Interviewer: The target is a nucleotide pyrophosphohydrolase from Marinobacter sp.

Target sequence: MLESNINEAADSCHGAALSAGWWHDLETGERIDRNVGEMLCLIHSEISEAMEGHRKNLPDDKLPHRPMIEVELADALIRILDVSKGLNLDIGGAVAEKMAFNMTRPDHKPENRKKANGKKY

Starting binder: MSSKELIRVFNIAYSKIAKGEATQEEIMSELNRVKKLLKSEQDEDNLLIFMHLARNYYATREPEALKTIENFIKRLEKWERRR

Folding the sequences together gives this model.
Amino acid sequence: MLESNINEAADSCHGAALSAGWWHDLETGERIDRNVGEMLCLIHSEISEAMEGHRKNLPDDKLPHRPMIEVELADALIRILDVSKGLNLDIGGAVAEKMAFNMTRPDHKPENRKKANGKKY
Amino acid sequence: MSSKELIRVFNIAYSKIAKGEATQEEIMSELNRVKKLLKSEQDEDNLLIFMHLARNYYATREPEALKTIENFIKRLEKWERRR
């Protein structure tokens, strides 16, 4: 359920991006290789906007019934799901597996896992 | 499944959508089944595009959204003839 729900969301987000022409050459119709670093940077830009919206307690400009942080986090999620499907990644499977792994974390080694994850900062 | 067979699936689905003969759930269920039969990344991309355009029509019921589906199929037919 969780895995398939996420992968269905990824298909939907990717279908929208495909429809907008982001993954194909407009003249030939052929799939293009996109710059992965650029796509990841654009995800970061949405997170930065979410932080700014939260800090200023702003509503969203386009969806003013929602707080800006909510919409910017949704934009980031849309980009993550689009990129995941565009790179043929099993994001739903990865989420389900990682959540299960986190639940089985041994009591004896929580600091070792925290230390490993801390290196990412 | 060949690219020509996929275009035929799209035309059949479009006809059902335009005539009001299928629900969104029925259309998406059939297209998800077809997804498993595709052999190329480009055909899978085209299926995901069709599914997105169909979802947009069912969400809005706008004649322009229905025309967009028709135009997409026509572009695929033109592309296929060039091969």

Designer: All structures and binding outcomes here are computed, not measured.

Interviewer: Binder Glu41, in helix 3, packs against target Arg31 and forms a salt bridge with it. What would you expect from E41Q?

Designer: Expect stronger binding. Gln41 still packs against Arg31 and hydrogen-bonds to target Asn88, which may more than repay the lost charge pair. This becomes the working design.

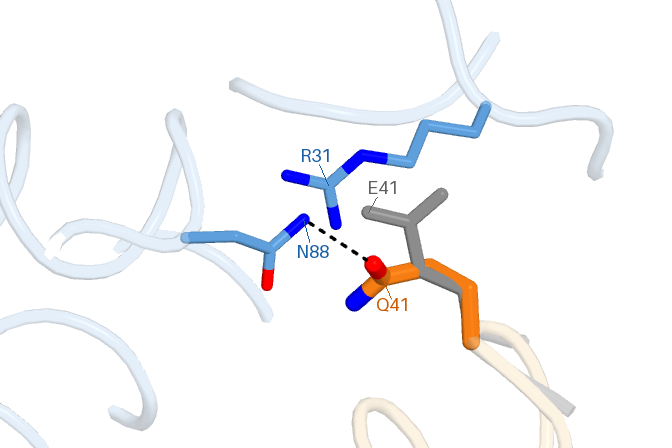
E41Q beside target Arg31 and Asn88, with the old side chain gray, the new one orange and target residues blue. Here and below, any dashes link polar atoms that lie close in one sampled model; a bond that most other predictions lack is treated as absent in the text.

Interviewer: In helix 3, binder Asp45 touches target Leu18, His24 and Arg31, Ile49 packs against target Leu18 and Ser19, Leu53 grazes Ser19, and Glu44 has no steady partner. Any penalty from E44I+D45G+I49V+L53K?

Designer: Yes, a large predicted penalty, with no reliable docking. Glycine removes Asp45's hydrogen bond and salt bridge and can destabilize a helix, though any of the substitutions could contribute.

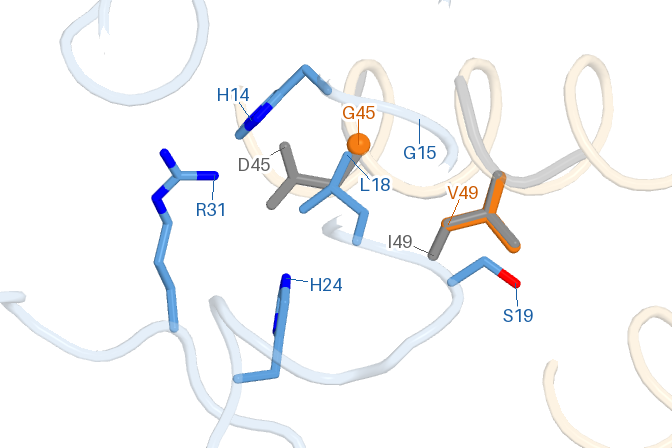
D45G and I49V overlaid on the earlier pose, near target Leu18, Ser19, His24 and Arg31.

Interviewer: Binder Leu48, also in helix 3, rests against target Asp11, Leu18 and Lys85, while Trp79 in helix 4 brushes target Thr28. Does Q41Y+D45K+L48Y+W79S hold on as well?

Designer: No, it is predicted to hold far less well, and its placement is uncertain. Lys45 would face target Arg31 with a like charge, and Tyr48 may be too bulky.

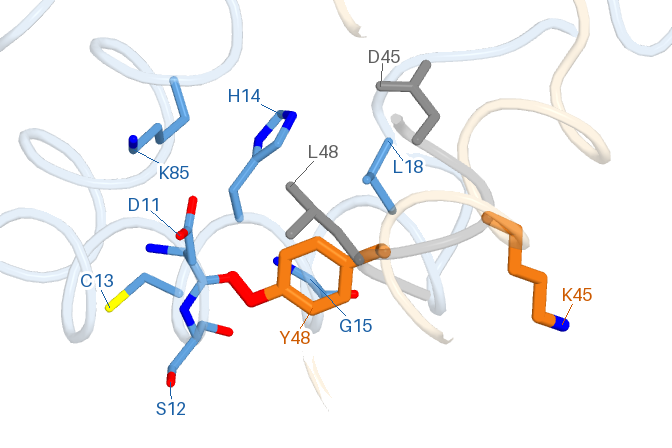
L48Y and D45K near target Asp11, Leu18 and Lys85.

Interviewer: Would Q41Y+E44V+D45L+I49F help or hurt? It replaces the binder's partners for target Asn88, His24 and Ser19.

Designer: Hurt, badly, in the prediction. No convincing complex emerges, perhaps because greasier side chains cannot reproduce the polar bonds of Gln41 and Asp45.

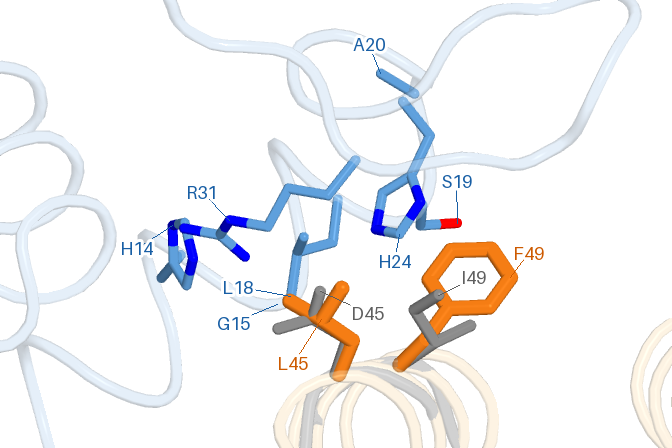
D45L and I49F superimposed on the earlier pose, near target Leu18, Ser19, His24 and Arg31.

Interviewer: Is binding diminished by L48W alone, at the binder position touching target Asp11, Leu18 and Lys85?

Designer: Yes, predicted binding is greatly diminished, with no dependable pose. The space that accommodates leucine probably cannot take tryptophan's large, rigid rings.

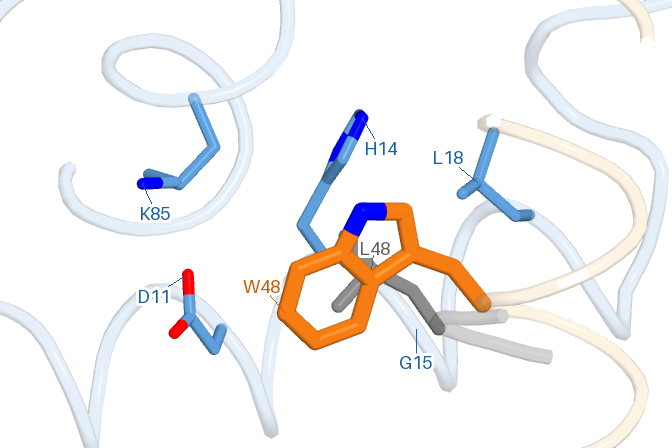
L48W near target Asp11, His14, Leu18 and Lys85.

Interviewer: Binder Lys35, in helix 2, pairs with target Asp11. In helix 3, His52 covers target Gly15, Ala16 and Ser19, and Arg55 touches target Ser12. Does K35R+E44Y+H52N+R55N do anything?

Designer: Yes, it weakens predicted binding. Arg35 keeps the salt bridge and Asn52 hydrogen-bonds to Ser19, but Tyr44 and Asn55 find no steady partner, and binder Leu48 leaves target Lys85. The lost packing may outweigh new contacts with the target loop at Thr28 and Gly29.

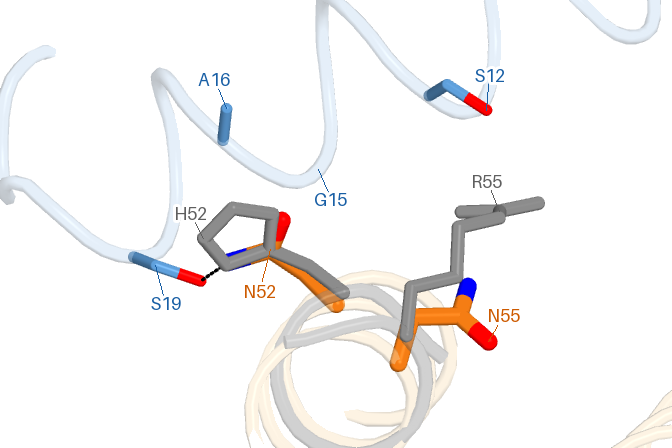
H52N and R55N near target Ser12, Gly15, Ala16 and Ser19.

Interviewer: Binder Gln41 reaches target Arg31 and Asn88. What would you expect from Q41N?

Designer: Expect weaker binding. Asn41 loses both contacts, although binder Glu44 picks up a salt bridge with target Lys85. The same amide on a chain one carbon shorter apparently cannot reach. The working design still carries only E41Q.

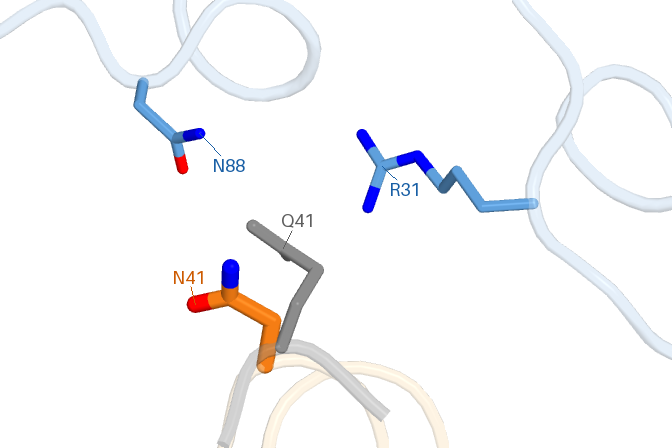
Q41N beside target Arg31 and Asn88.

Interviewer: Any penalty from E44D+D45R+L53F+R55K? Of these binder positions, Asp45 pairs with target Arg31, Arg55 touches target Ser12, and the others make little contact.

Designer: Yes, a heavy one is predicted, and the binder finds no clear placement. Arg45 repelling target Arg31 is a plausible cause, though it is not isolated here.

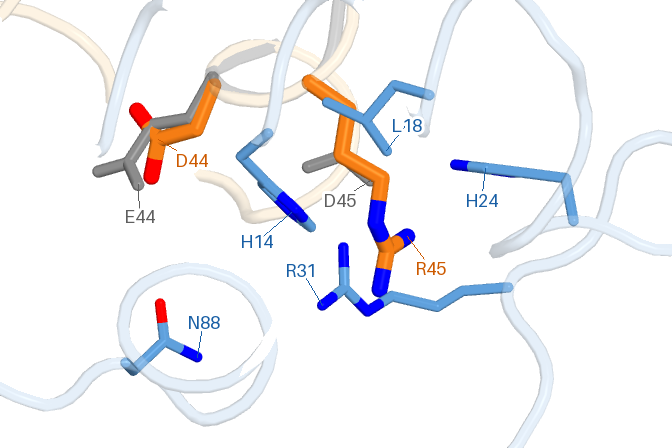
D45R and E44D overlaid on the earlier pose, near target His24, Arg31 and Asn88.

Interviewer: Does K35R+E44D+D45T+L48Q hold on as well? Binder Lys35 and Leu48 both meet target Asp11, and Asp45 bonds to target His24 and Arg31.

Designer: No, its modelled grip is far weaker, with no trustworthy pose. Threonine cannot form the salt bridge, and glutamine puts a polar group where leucine packed against target Leu18. Either could matter.

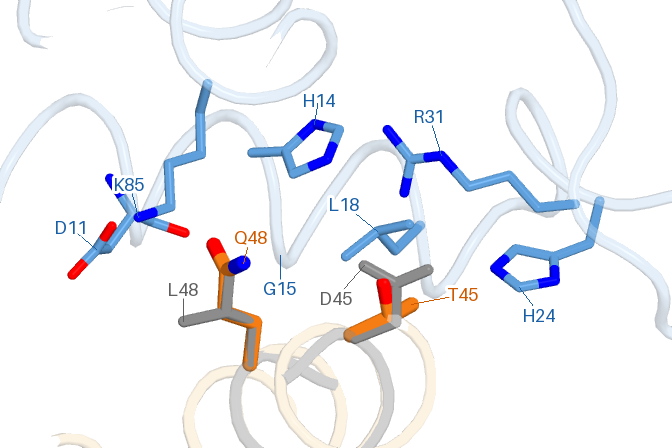
L48Q and D45T placed on the earlier pose, near target Asp11, Leu18, His24 and Arg31.

Interviewer: Would Q41E+D45L+L48V+R55A help or hurt? These binder positions touch target Asn88, His24, Leu18 and Ser12, among others.

Designer: Hurt severely, by prediction, leaving the docking unresolved. Glu41 docked in the starting binder, so suspicion falls more on the lost carboxylate at 45 and the shortened side chains at 48 and 55.

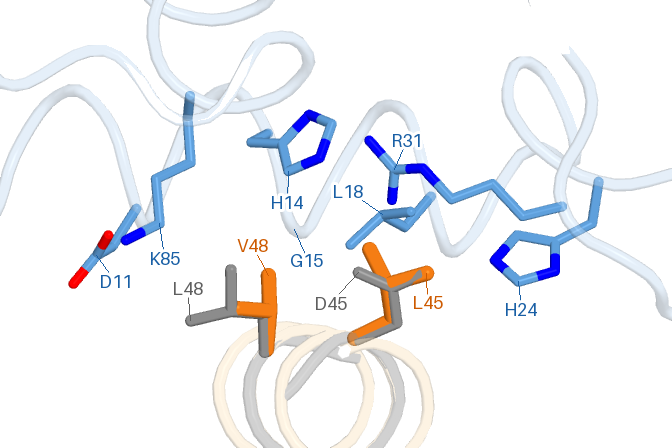
D45L and L48V superimposed on the earlier pose, near target Asp11, Leu18, His24 and Arg31.

Interviewer: Binder Asn32 in helix 2 and Arg75 in helix 4 have no steady partners. Ile49 meets target Leu18 and Ser19, and Arg55 meets target Ser12. Is binding diminished in N32R+I49L+R55K+R75K?

Designer: No, predicted binding is enhanced. Arg32 forms a salt bridge with target Glu8, and Lys75 hydrogen-bonds to the backbone of target Leu26. Leu49 keeps the same neighbors, while Lys55 only skims Ser12. Binder Gln41 trades its former partners for the backbone of target Lys85 and Gly86, and Leu48 leaves target Leu18.

The added polar bonds may explain the gain, but no single substitution can take credit. All four join the working design.

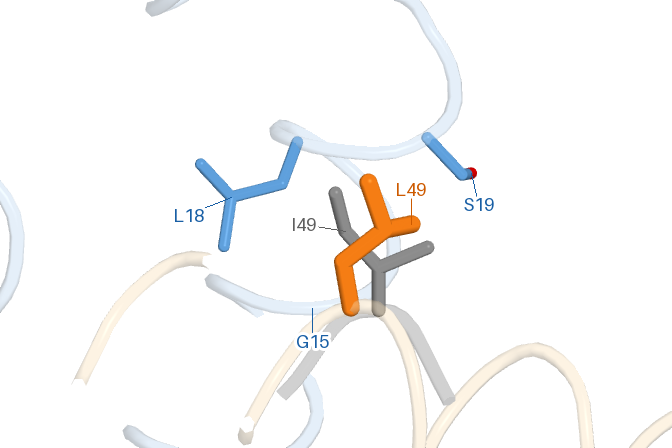
I49L near target Gly15, Leu18 and Ser19.

Interviewer: Binder Asp45 now hydrogen-bonds to target His14 and His24, packs against Leu18 and pairs with Arg31. Does D45E do anything at all?

Designer: Not really, it is predicted to be about neutral. Glu45 keeps those contacts and adds packing on His14, while binder Gln41 loses its bond to target Lys85. The carboxylate seems to matter more than its reach. Asp45 stays.

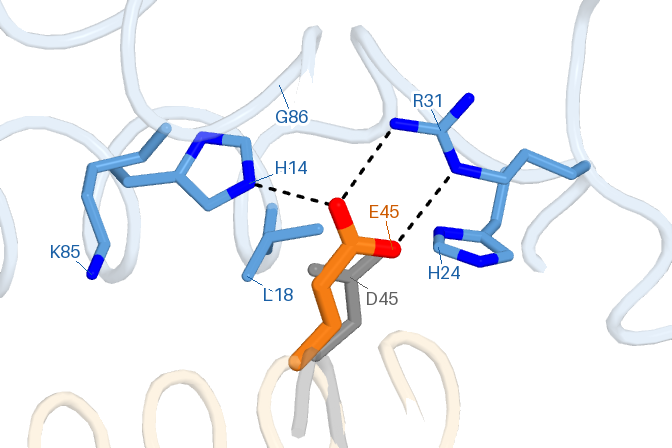
D45E near target His14, Leu18, His24 and Arg31.

Interviewer: Binder Phe10, in helix 1, has no steady contact with the target. What would you expect from F10L?

Designer: Expect stronger binding. Leu10 makes no steady contact either, but binder Trp79 gains packing on target Leu26, while Leu48 loses it on target His14. The binder's helices may settle differently, though the contacts do not really explain the gain. F10L is carried forward.

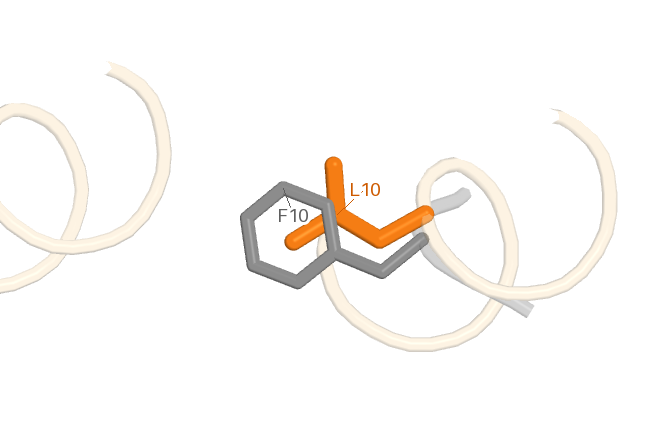
F10L, with no target residue close enough to draw.

Interviewer: Binder His52 lies against target Gly15, Ala16 and Ser19, hydrogen-bonding to the serine. Any penalty from H52Y?

Designer: None to speak of is predicted, and no bonus either. Tyr52 covers the same patch without the hydrogen bond, and binder Trp79 slips off target Leu26. Either ring seems to suit these small residues. His52 stays.

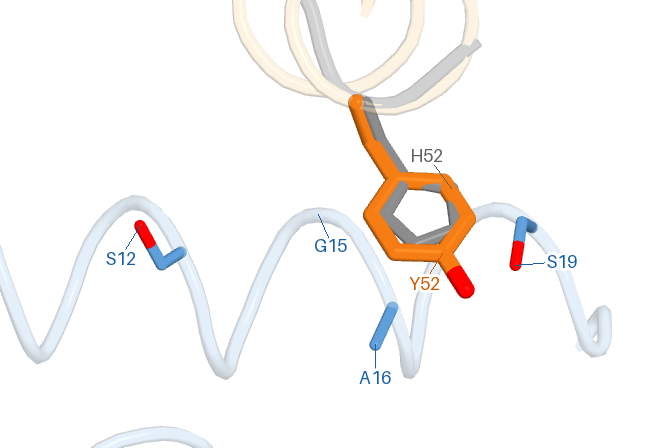
H52Y near target Ser12, Gly15, Ala16 and Ser19.

Interviewer: Binder Leu48 touches target Asp11, Leu49 meets target Leu18 and Ser19, and Lys75 bonds to target Leu26 and Glu27. Arg82, in a binder loop, has no steady partner. Does L48Q+L49M+K75E+R82Q hold on as well?

Designer: No, it is predicted to hold far less well, without a credible pose. Glu75 would turn attraction to Glu27 into repulsion, and Gln48 may pack poorly. Their effects cannot be separated here.

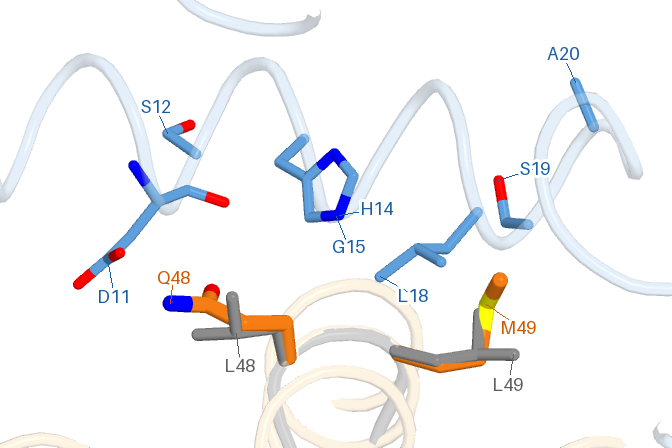
L49M and L48Q overlaid on the earlier pose, near target Asp11, Leu18 and Ser19.

Interviewer: Binder Glu44 now forms a salt bridge with target Lys85 but sits near the like-charged target Asp11. Would E44V help or hurt?

Designer: Hurt, according to the prediction. Val44 makes no steady contact, and binder Trp79 loses its packing on target Leu26. The salt bridge is probably worth more than the repulsion costs, and valine is also less suited to a helix.

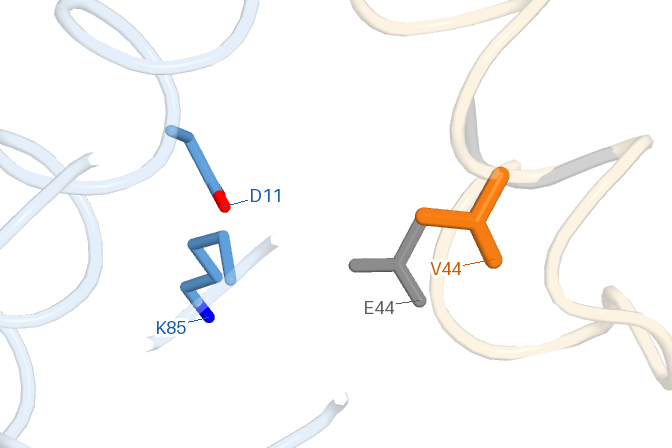
E44V between target Asp11 and Lys85.

Interviewer: Which design comes out best overall?

Designer: The one carrying F10L+N32R+E41Q+I49L+R55K+R75K. It is predicted to bind far better than the starting binder, with a confidently modelled interface.

Final sequence: MSSKELIRVLNIAYSKIAKGEATQEEIMSELRRVKKLLKSQQDEDNLLLFMHLAKNYYATREPEALKTIENFIKKLEKWERRR

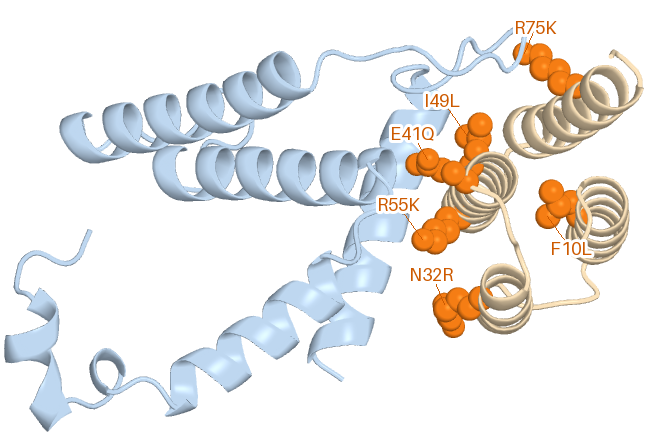
The final complex, with the target pale blue, the binder pale orange and side chains that differ from the start as orange spheres.

Interviewer: What does this target want from a binder?

Designer: The predictions favor an interface built on binder helix 3. Position 45 wants a carboxylate, Asp or Glu, facing target His14, His24 and Arg31. Position 48 favors leucine against target Asp11. Gln41 has the length to reach the backbone of target Lys85 and Gly86, and Glu44 pairs with Lys85's side chain. Leucine or isoleucine at 49 covers target Leu18 and Ser19, and histidine or tyrosine at 52 lies over target Gly15 and Ala16.

Around that center, the favored design pairs Lys35 with target Asp11 and sets Lys75 and Trp79 against the target loop from Leu26 to Gly29, though none of these is changed in isolation. Leucine is preferred to phenylalanine at 10, away from the interface.

The predictions disfavor tryptophan at 48, asparagine at 41 and valine at 44. Every mutant that removes the acid at 45 or replaces Leu48 also loses its reliable pose, although most carry other substitutions that may share the blame.